# Mutating a minibinder against Immunity protein 26

The target was Immunity protein 26, from Bacillota.

Target sequence: MSKRIKVGNLYGIPLSNGKFAFGRLMKDAGIAIYSHIGTDINDLPVNEEYQFIVGIYKTDINKDLIYIKNIPFESEELEWPPPSYIYDAISGKYQIYHKGEIYSSCKENCIGLEATAAWHTNHIIDRIMGDDKWGGILKLIDNENNFR

Starting binder sequence: SSFFFFFFFFFWYDVDAEVLEELRVGPIRRVTSRVTVYDRDDGTVKGYKEVTVQRADDLPPWQLVSQKEIDR

Nothing here was measured: every structure and every effect on binding was a computed prediction.

Variant 1. Consider F to L at position 9, in the binder's helix. Predicted affinity stayed about level with that of the starting design, which remained the current lead. F9 had rested against target T116, whereas the smaller leucine only grazed target D28, Y97 and T116. Elsewhere, binder R40 gained a hydrogen bond to the backbone of target I5, possibly offsetting the looser fit.

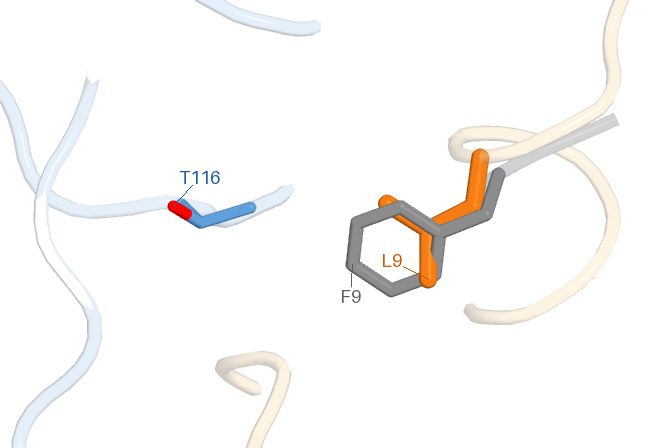
F to L at position 9 beside target T116, with the old side chain gray, the new one orange and the target blue. These views use one predicted model apiece and draw its polar contacts as dashes; the discussion ignores those that don't recur across predictions.

Variant 2. Carrying W to L at position 62 and Q to L at position 63, the binder formed a far weaker predicted interaction than the current lead. Its loop residue W62 had brushed target Y57 and T116 through A118, while Q63, on the fourth strand, lay against target A117 and L138. No reliable pose emerged, so neither leucine could be blamed individually.

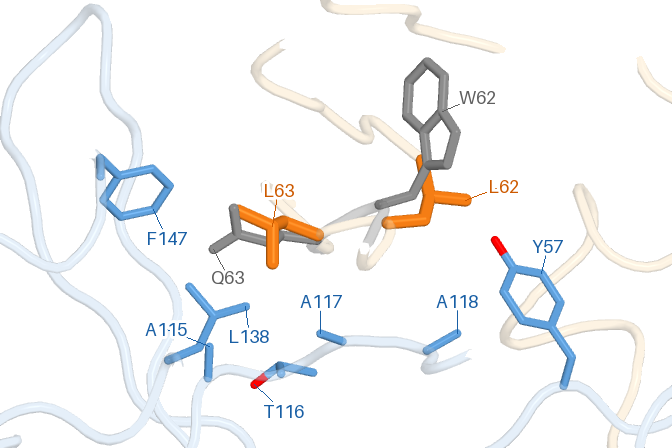
Leucine mutations at positions 62 and 63, with target Y57, A117, A118 and L138.

Variant 3. The variant with V to I at position 65 was predicted to bind about as well as the current lead, and was not kept. On the fourth strand, both residues touched target D88 and made a backbone hydrogen bond to target Q95, so the extra carbon seemed to add little. Binder Q54 lost its hydrogen bond to target A89 without evident cost.

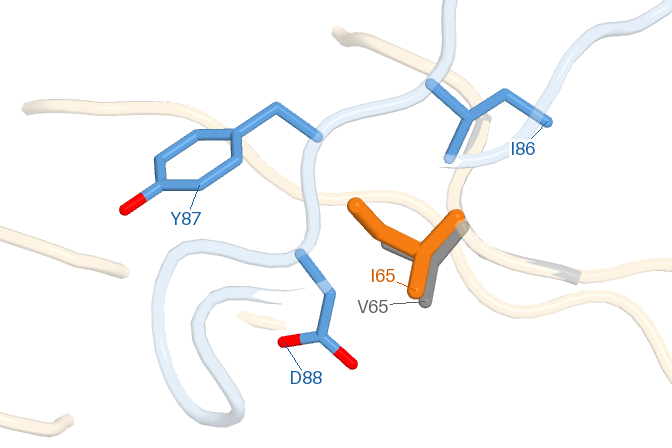
V to I at position 65, with target I86, Y87 and D88.

Variant 4. Consider Q to F at position 54 with Q to Y at position 63. Predicted affinity fell far below that of the current lead, and the binder could not be placed with confidence. Q54, on its third strand, had hydrogen-bonded to the backbone of target Y87 and A89, which a phenylalanine side chain cannot do. Tyrosine might also have crowded target A117 and L138.

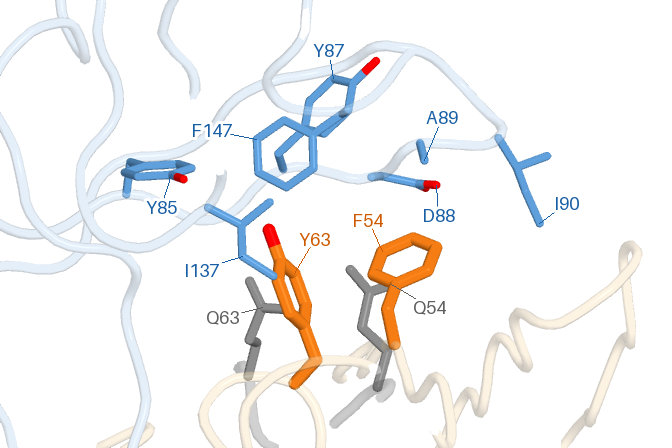
Q to F at position 54 and Q to Y at position 63, with target Y87, A89 and F147.

Variant 5. Carrying F to W at position 4 and P to L at position 60, the binder roughly matched the current lead in predicted strength and did not replace it. Helix position 4 lost its contact with target Y57. In the loop, leucine kept proline's contact with target W134 but traded target H123 for I137 and R148. The pose shifted, with gains and losses that apparently balanced.

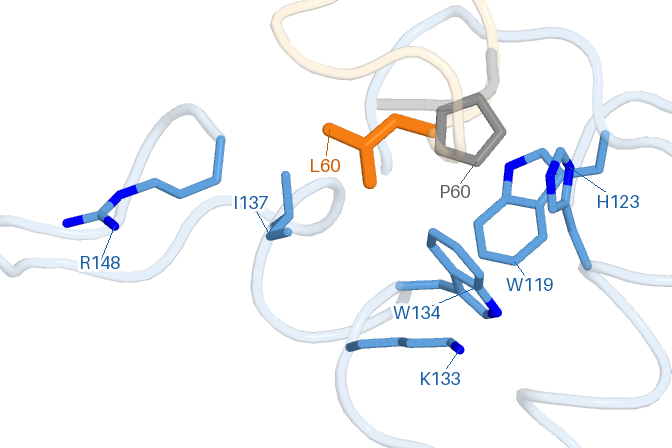
P to L at position 60, with target H123, W134, I137 and R148.

Variant 6. The variant with V to K at position 25 and W to Y at position 62 was a far weaker predicted binder than the current lead. V25, on the first strand, had made a nonpolar contact with target I90, a role that a charged lysine might fill poorly. W62 had touched the target only lightly, but without a dependable pose the cause stayed open.

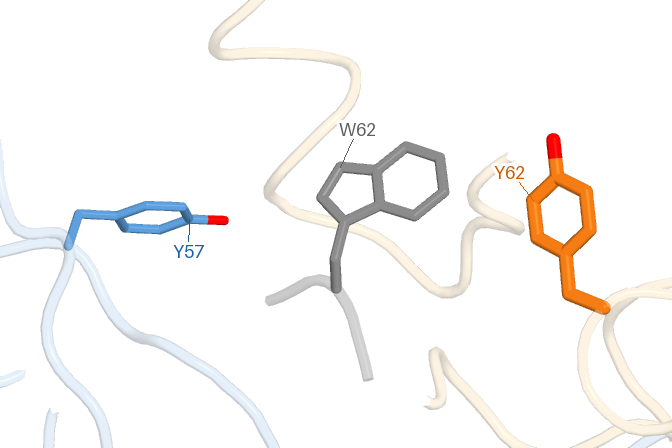
W to Y at position 62 near target Y57, with the variant laid onto the earlier pose.

Variant 7. Consider F to V at position 7, W to L at position 12 and Q to F at position 54. Computed affinity dropped steeply from the current lead, leaving no trustworthy pose. Binder F7 and W12 had merely skimmed target Y57 and D28, respectively. Phenylalanine at position 54 had now accompanied two large losses, suggesting that the glutamine's hydrogen bonds mattered, though neither variant isolated it.

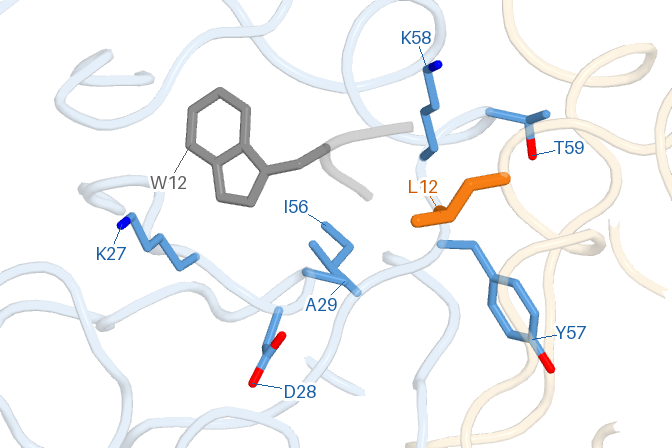
W to L at position 12, overlaid on the earlier pose, with target K27, D28 and K58.

Variant 8. Carrying Q to E at position 63, the binder formed a stronger predicted interaction and became the current lead. Glutamate is nearly the same shape as glutamine, and it preserved the contacts with target A117 and L138. Its negative charge added a salt bridge to target R148, the likeliest reason for the gain from this single mutation.

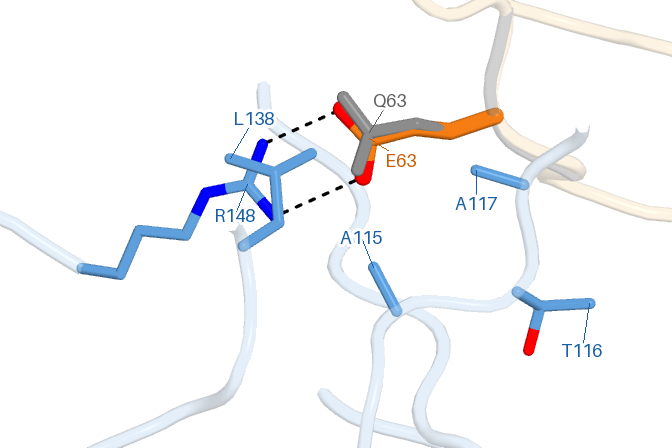
Q to E at position 63, with target A117, L138 and R148.

Variant 9. The variant with F to M at position 11, D to W at position 14 and R to S at position 30 was predicted to bind far more weakly than the current lead. Binder F11 had no stable contact in that lead, but the strand residues D14 and R30 formed salt bridges with target K58 and D88, respectively. R30 also leaned on target I90. Removing both charges plausibly explained the loss, although there was no reliable pose to inspect.

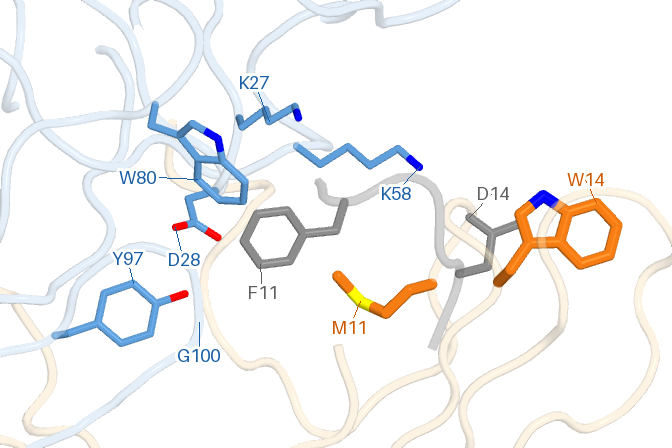
F to M at position 11 and D to W at position 14, overlaid on the earlier pose, with target K27, D28 and K58.

Variant 10. Consider R to Q at position 40, W to V at position 62 and E to Q at position 63. Predicted affinity was lower than the current lead's. Position 40 made no lasting contact either way, and V62 gained a backbone hydrogen bond with target A118. Restoring glutamine removed the salt bridge to target R148, the probable cause given variant 8, though binder Q54 also lost its bond to target A89.

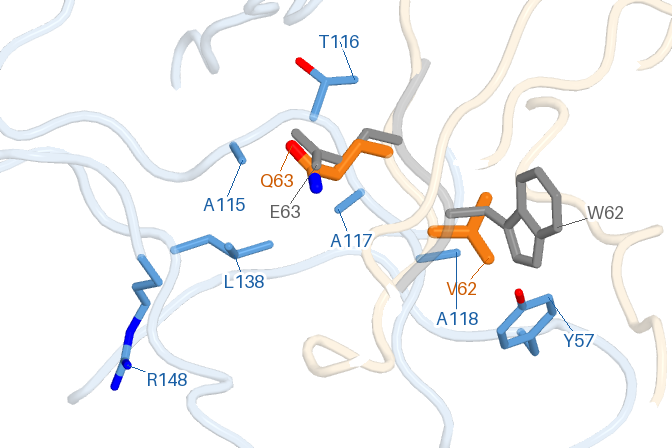
E to Q at position 63 and W to V at position 62, with target A117, A118 and R148.

Variant 11. Carrying F to V at position 11 and P to Q at position 61, the binder was predicted to hold the target more tightly, and became the current lead. Both mutations lay in loops. V11 reached target V7, where F11 had lacked a steady partner, and Q61 added target L138 to proline's contact with target W119. The pose shifted, bringing binder F7, F10 and R40 against target A29, L25 and R4, respectively. Reduced bulk or a freer backbone might have allowed this resettling.

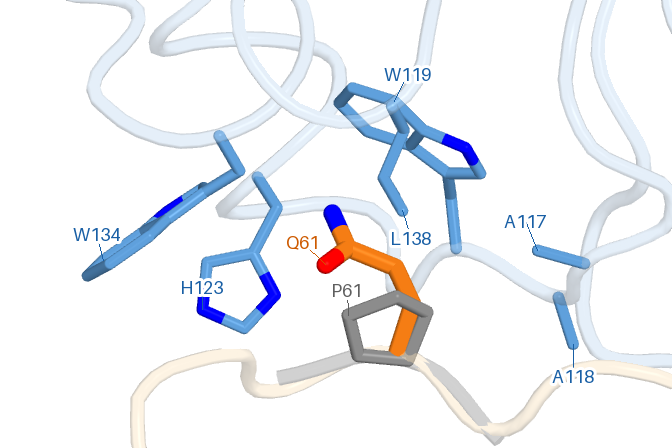
P to Q at position 61, with target A117, W119 and L138.

Variant 12. The variant with F to K at position 7, R to F at position 30 and V to Y at position 65 was a much weaker predicted binder than the current lead, with no well-defined pose. F7 had nestled against target A29, sharing a backbone hydrogen bond, while R30 and V65 both met target D88. Losing the salt bridge there, adding bulk beside it or putting a charge near the alanine could each have hurt.

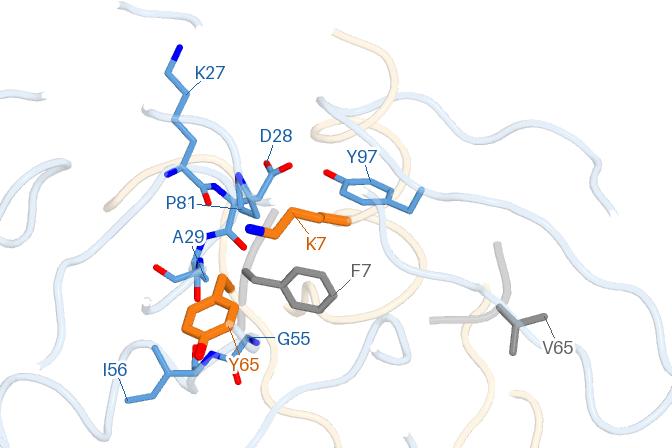
F to K at position 7 and V to Y at position 65, overlaid on the earlier pose, with target D28, A29 and Y97.

Variant 13. Consider F to H at position 7, W to E at position 12 and V to L at position 37. Predicted affinity rose, and all three mutations entered the current lead. Where F7 had met target A29, the more polar histidine lay against target K58 and T59. Binder F8 gained target A117 and A118, and F9 gained target Y97, while F10 lost contacts. E12 grazed target V7 and K27, where W12 had made no steady contact, and position 37 stayed uninvolved. A better-seated helix was a plausible explanation, but no single mutation could be credited.

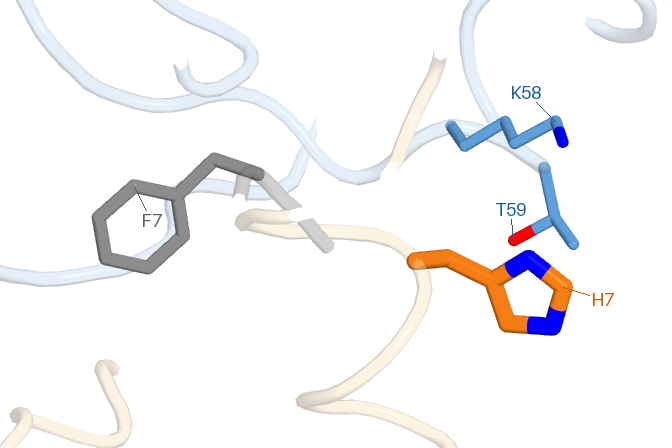
F to H at position 7 beside target K58 and T59, with the old binder laid onto the new pose.

Variant 14. Carrying D to S at position 58 and W to V at position 62, the binder formed a far weaker modelled interaction than the current lead and could not be reliably placed. In its loop, D58 had only brushed target W134, and W62 had bonded to target A118 through the backbone, as valine did in variant 10. These contacts did not explain the loss.

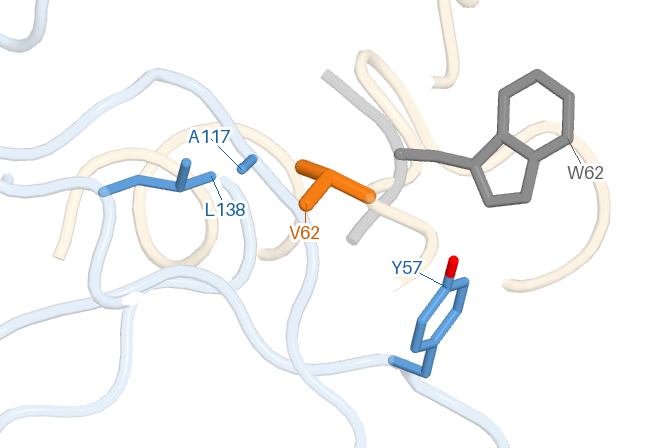
W to V at position 62, overlaid on the earlier pose, with target Y57, A117 and L138.

Variant 15. The variant with H to L at position 7, V to K at position 11 and P to Q at position 60 was predicted to bind far less well than the current lead. All three sites had been engaged: H7 with target K58 and T59, V11 with target A29 and K58, and P60 with target H123 and W134. No credible pose remained. The new lysine might have repelled target K58, but lost packing was also possible.

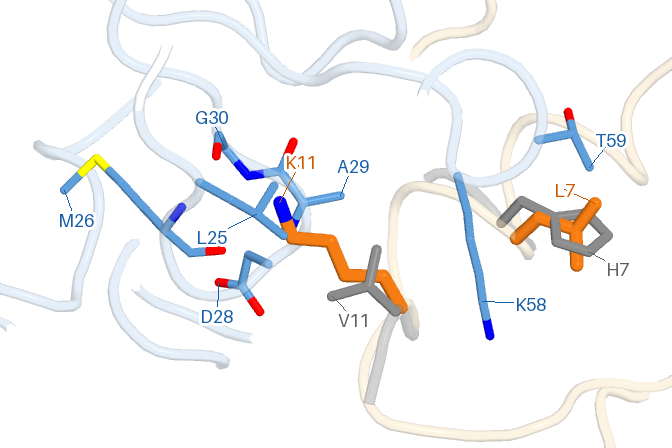
V to K at position 11 and H to L at position 7, overlaid on the earlier pose, with target A29, K58 and T59.

Variant 16. Consider F to L at position 9, R to P at position 40 and G to A at position 47. Predicted affinity was essentially unchanged, and the current lead stood. L9 kept target D28 and Y97 but lost T116. Proline gave up arginine's packing with target R4 and hydrogen bond to target I5, perhaps compensated by removing a positive charge near that target arginine. Position 47 made no steady contact either way.

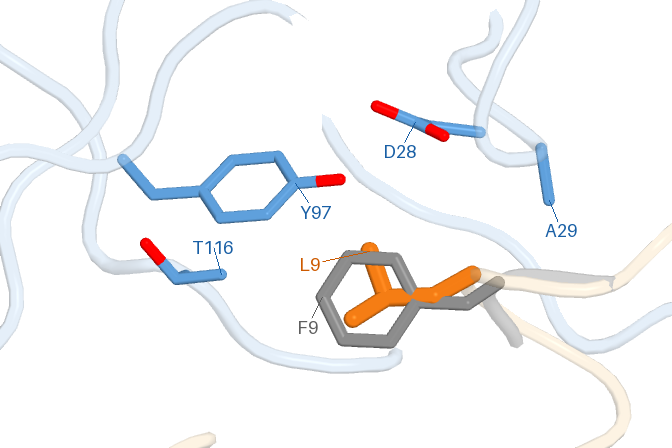
F to L at position 9, with target D28, Y97 and T116.

Variant 17. Carrying F to W at position 8, the binder about equalled the current lead in predicted strength and was set aside. The larger ring on the helix retained target A117 and A118 but no longer met target A29 and G55. Binder H7 and V11 each lost an interaction with target K58. Tryptophan thus seemed tolerated, though the contacts did not show why these losses cost so little.

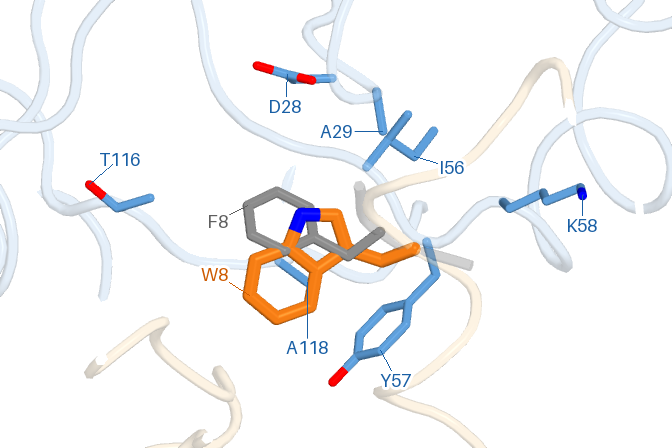
F to W at position 8, with target A29, K58 and A118.

Variant 18. The variant with F to A at position 8, P to N at position 60 and L to H at position 64 was a far weaker predicted binder than the current lead. F8 had covered target A29, G55, A117 and A118, and P60 had met target H123 and W134. L64 had sat among target I86, Y97 and T116, with a backbone hydrogen bond to the last. The pose shifted and none of the replacements held a contact, probably because smaller or more polar side chains suited these largely nonpolar patches poorly.

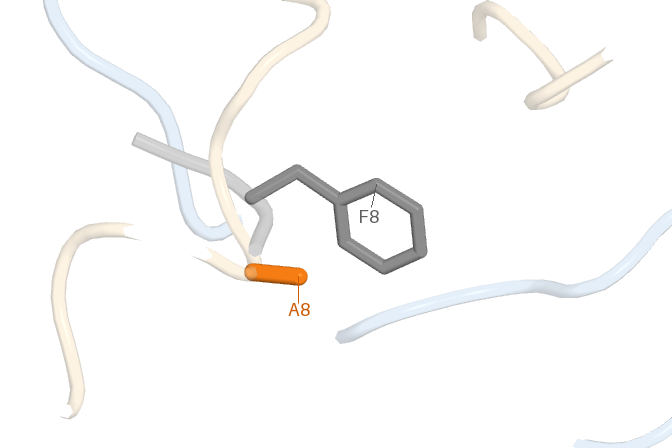
F to A at position 8, with the old binder laid onto the new pose and no target residue near enough to draw.

Variant 19. Consider W to V at position 62 with D to S at position 71. Predicted affinity stayed near that of the current lead, which was retained. V62 kept the backbone hydrogen bond with target A118 and added contact with target Y57, while position 71 remained unengaged. This tolerance of valine suggested that the loss in variant 14 came from D to S at position 58, or from that particular pairing.

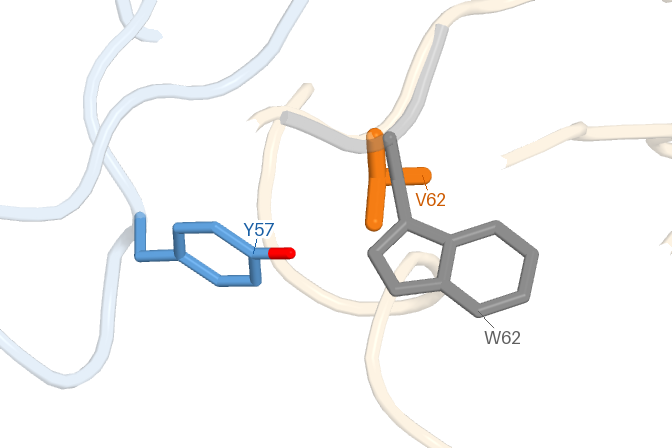
W to V at position 62, with target Y57.

The best design overall was variant 13, predicted to bind far better than the start. It carried the new residues H7, V11, E12, L37, Q61 and E63.

Final binder sequence: SSFFFFHFFFVEYDVDAEVLEELRVGPIRRVTSRVTLYDRDDGTVKGYKEVTVQRADDLPQWELVSQKEIDR

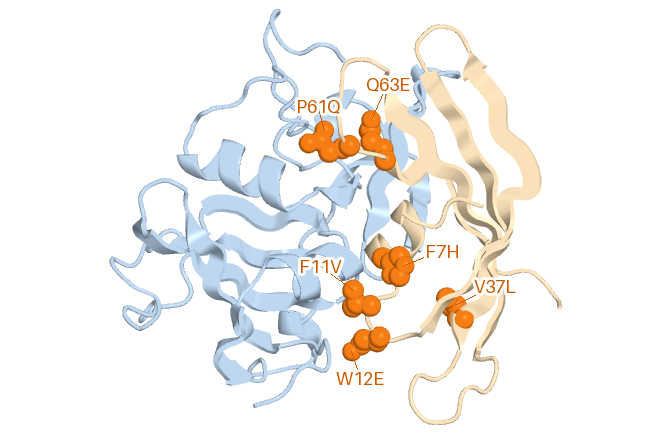
The final complex, with the target pale blue, the binder pale orange and side chains that differ from the start as orange spheres.

Against this target, the predictions most clearly favored a negative side chain at binder position 63, facing target R148; this was the only gain traced to one mutation. They also appeared to favor a positive R30 opposite target D88 and a hydrogen-bonding Q54 beside the backbone of target Y87 and A89, although that evidence came from combined mutations.

For packing, the favored binder had an aromatic ring at position 8 over target A117 and A118, and nonpolar residues at position 64 near target I86 and Y97, position 60 near target W134 and position 25 near target I90. Its H7 and compact V11 met target K58, while its Q61 lay against target W119 and L138. Leucine at position 9, isoleucine at 65 and valine at 62 could be tolerated but brought no predicted gain.

The predictions disfavored combinations that removed salt bridges, replaced Q54 with phenylalanine, stripped nonpolar packing or put lysine at positions 7, 11 or 25. They also gave reason to leave binder D58 alone, despite its slight contact with the target.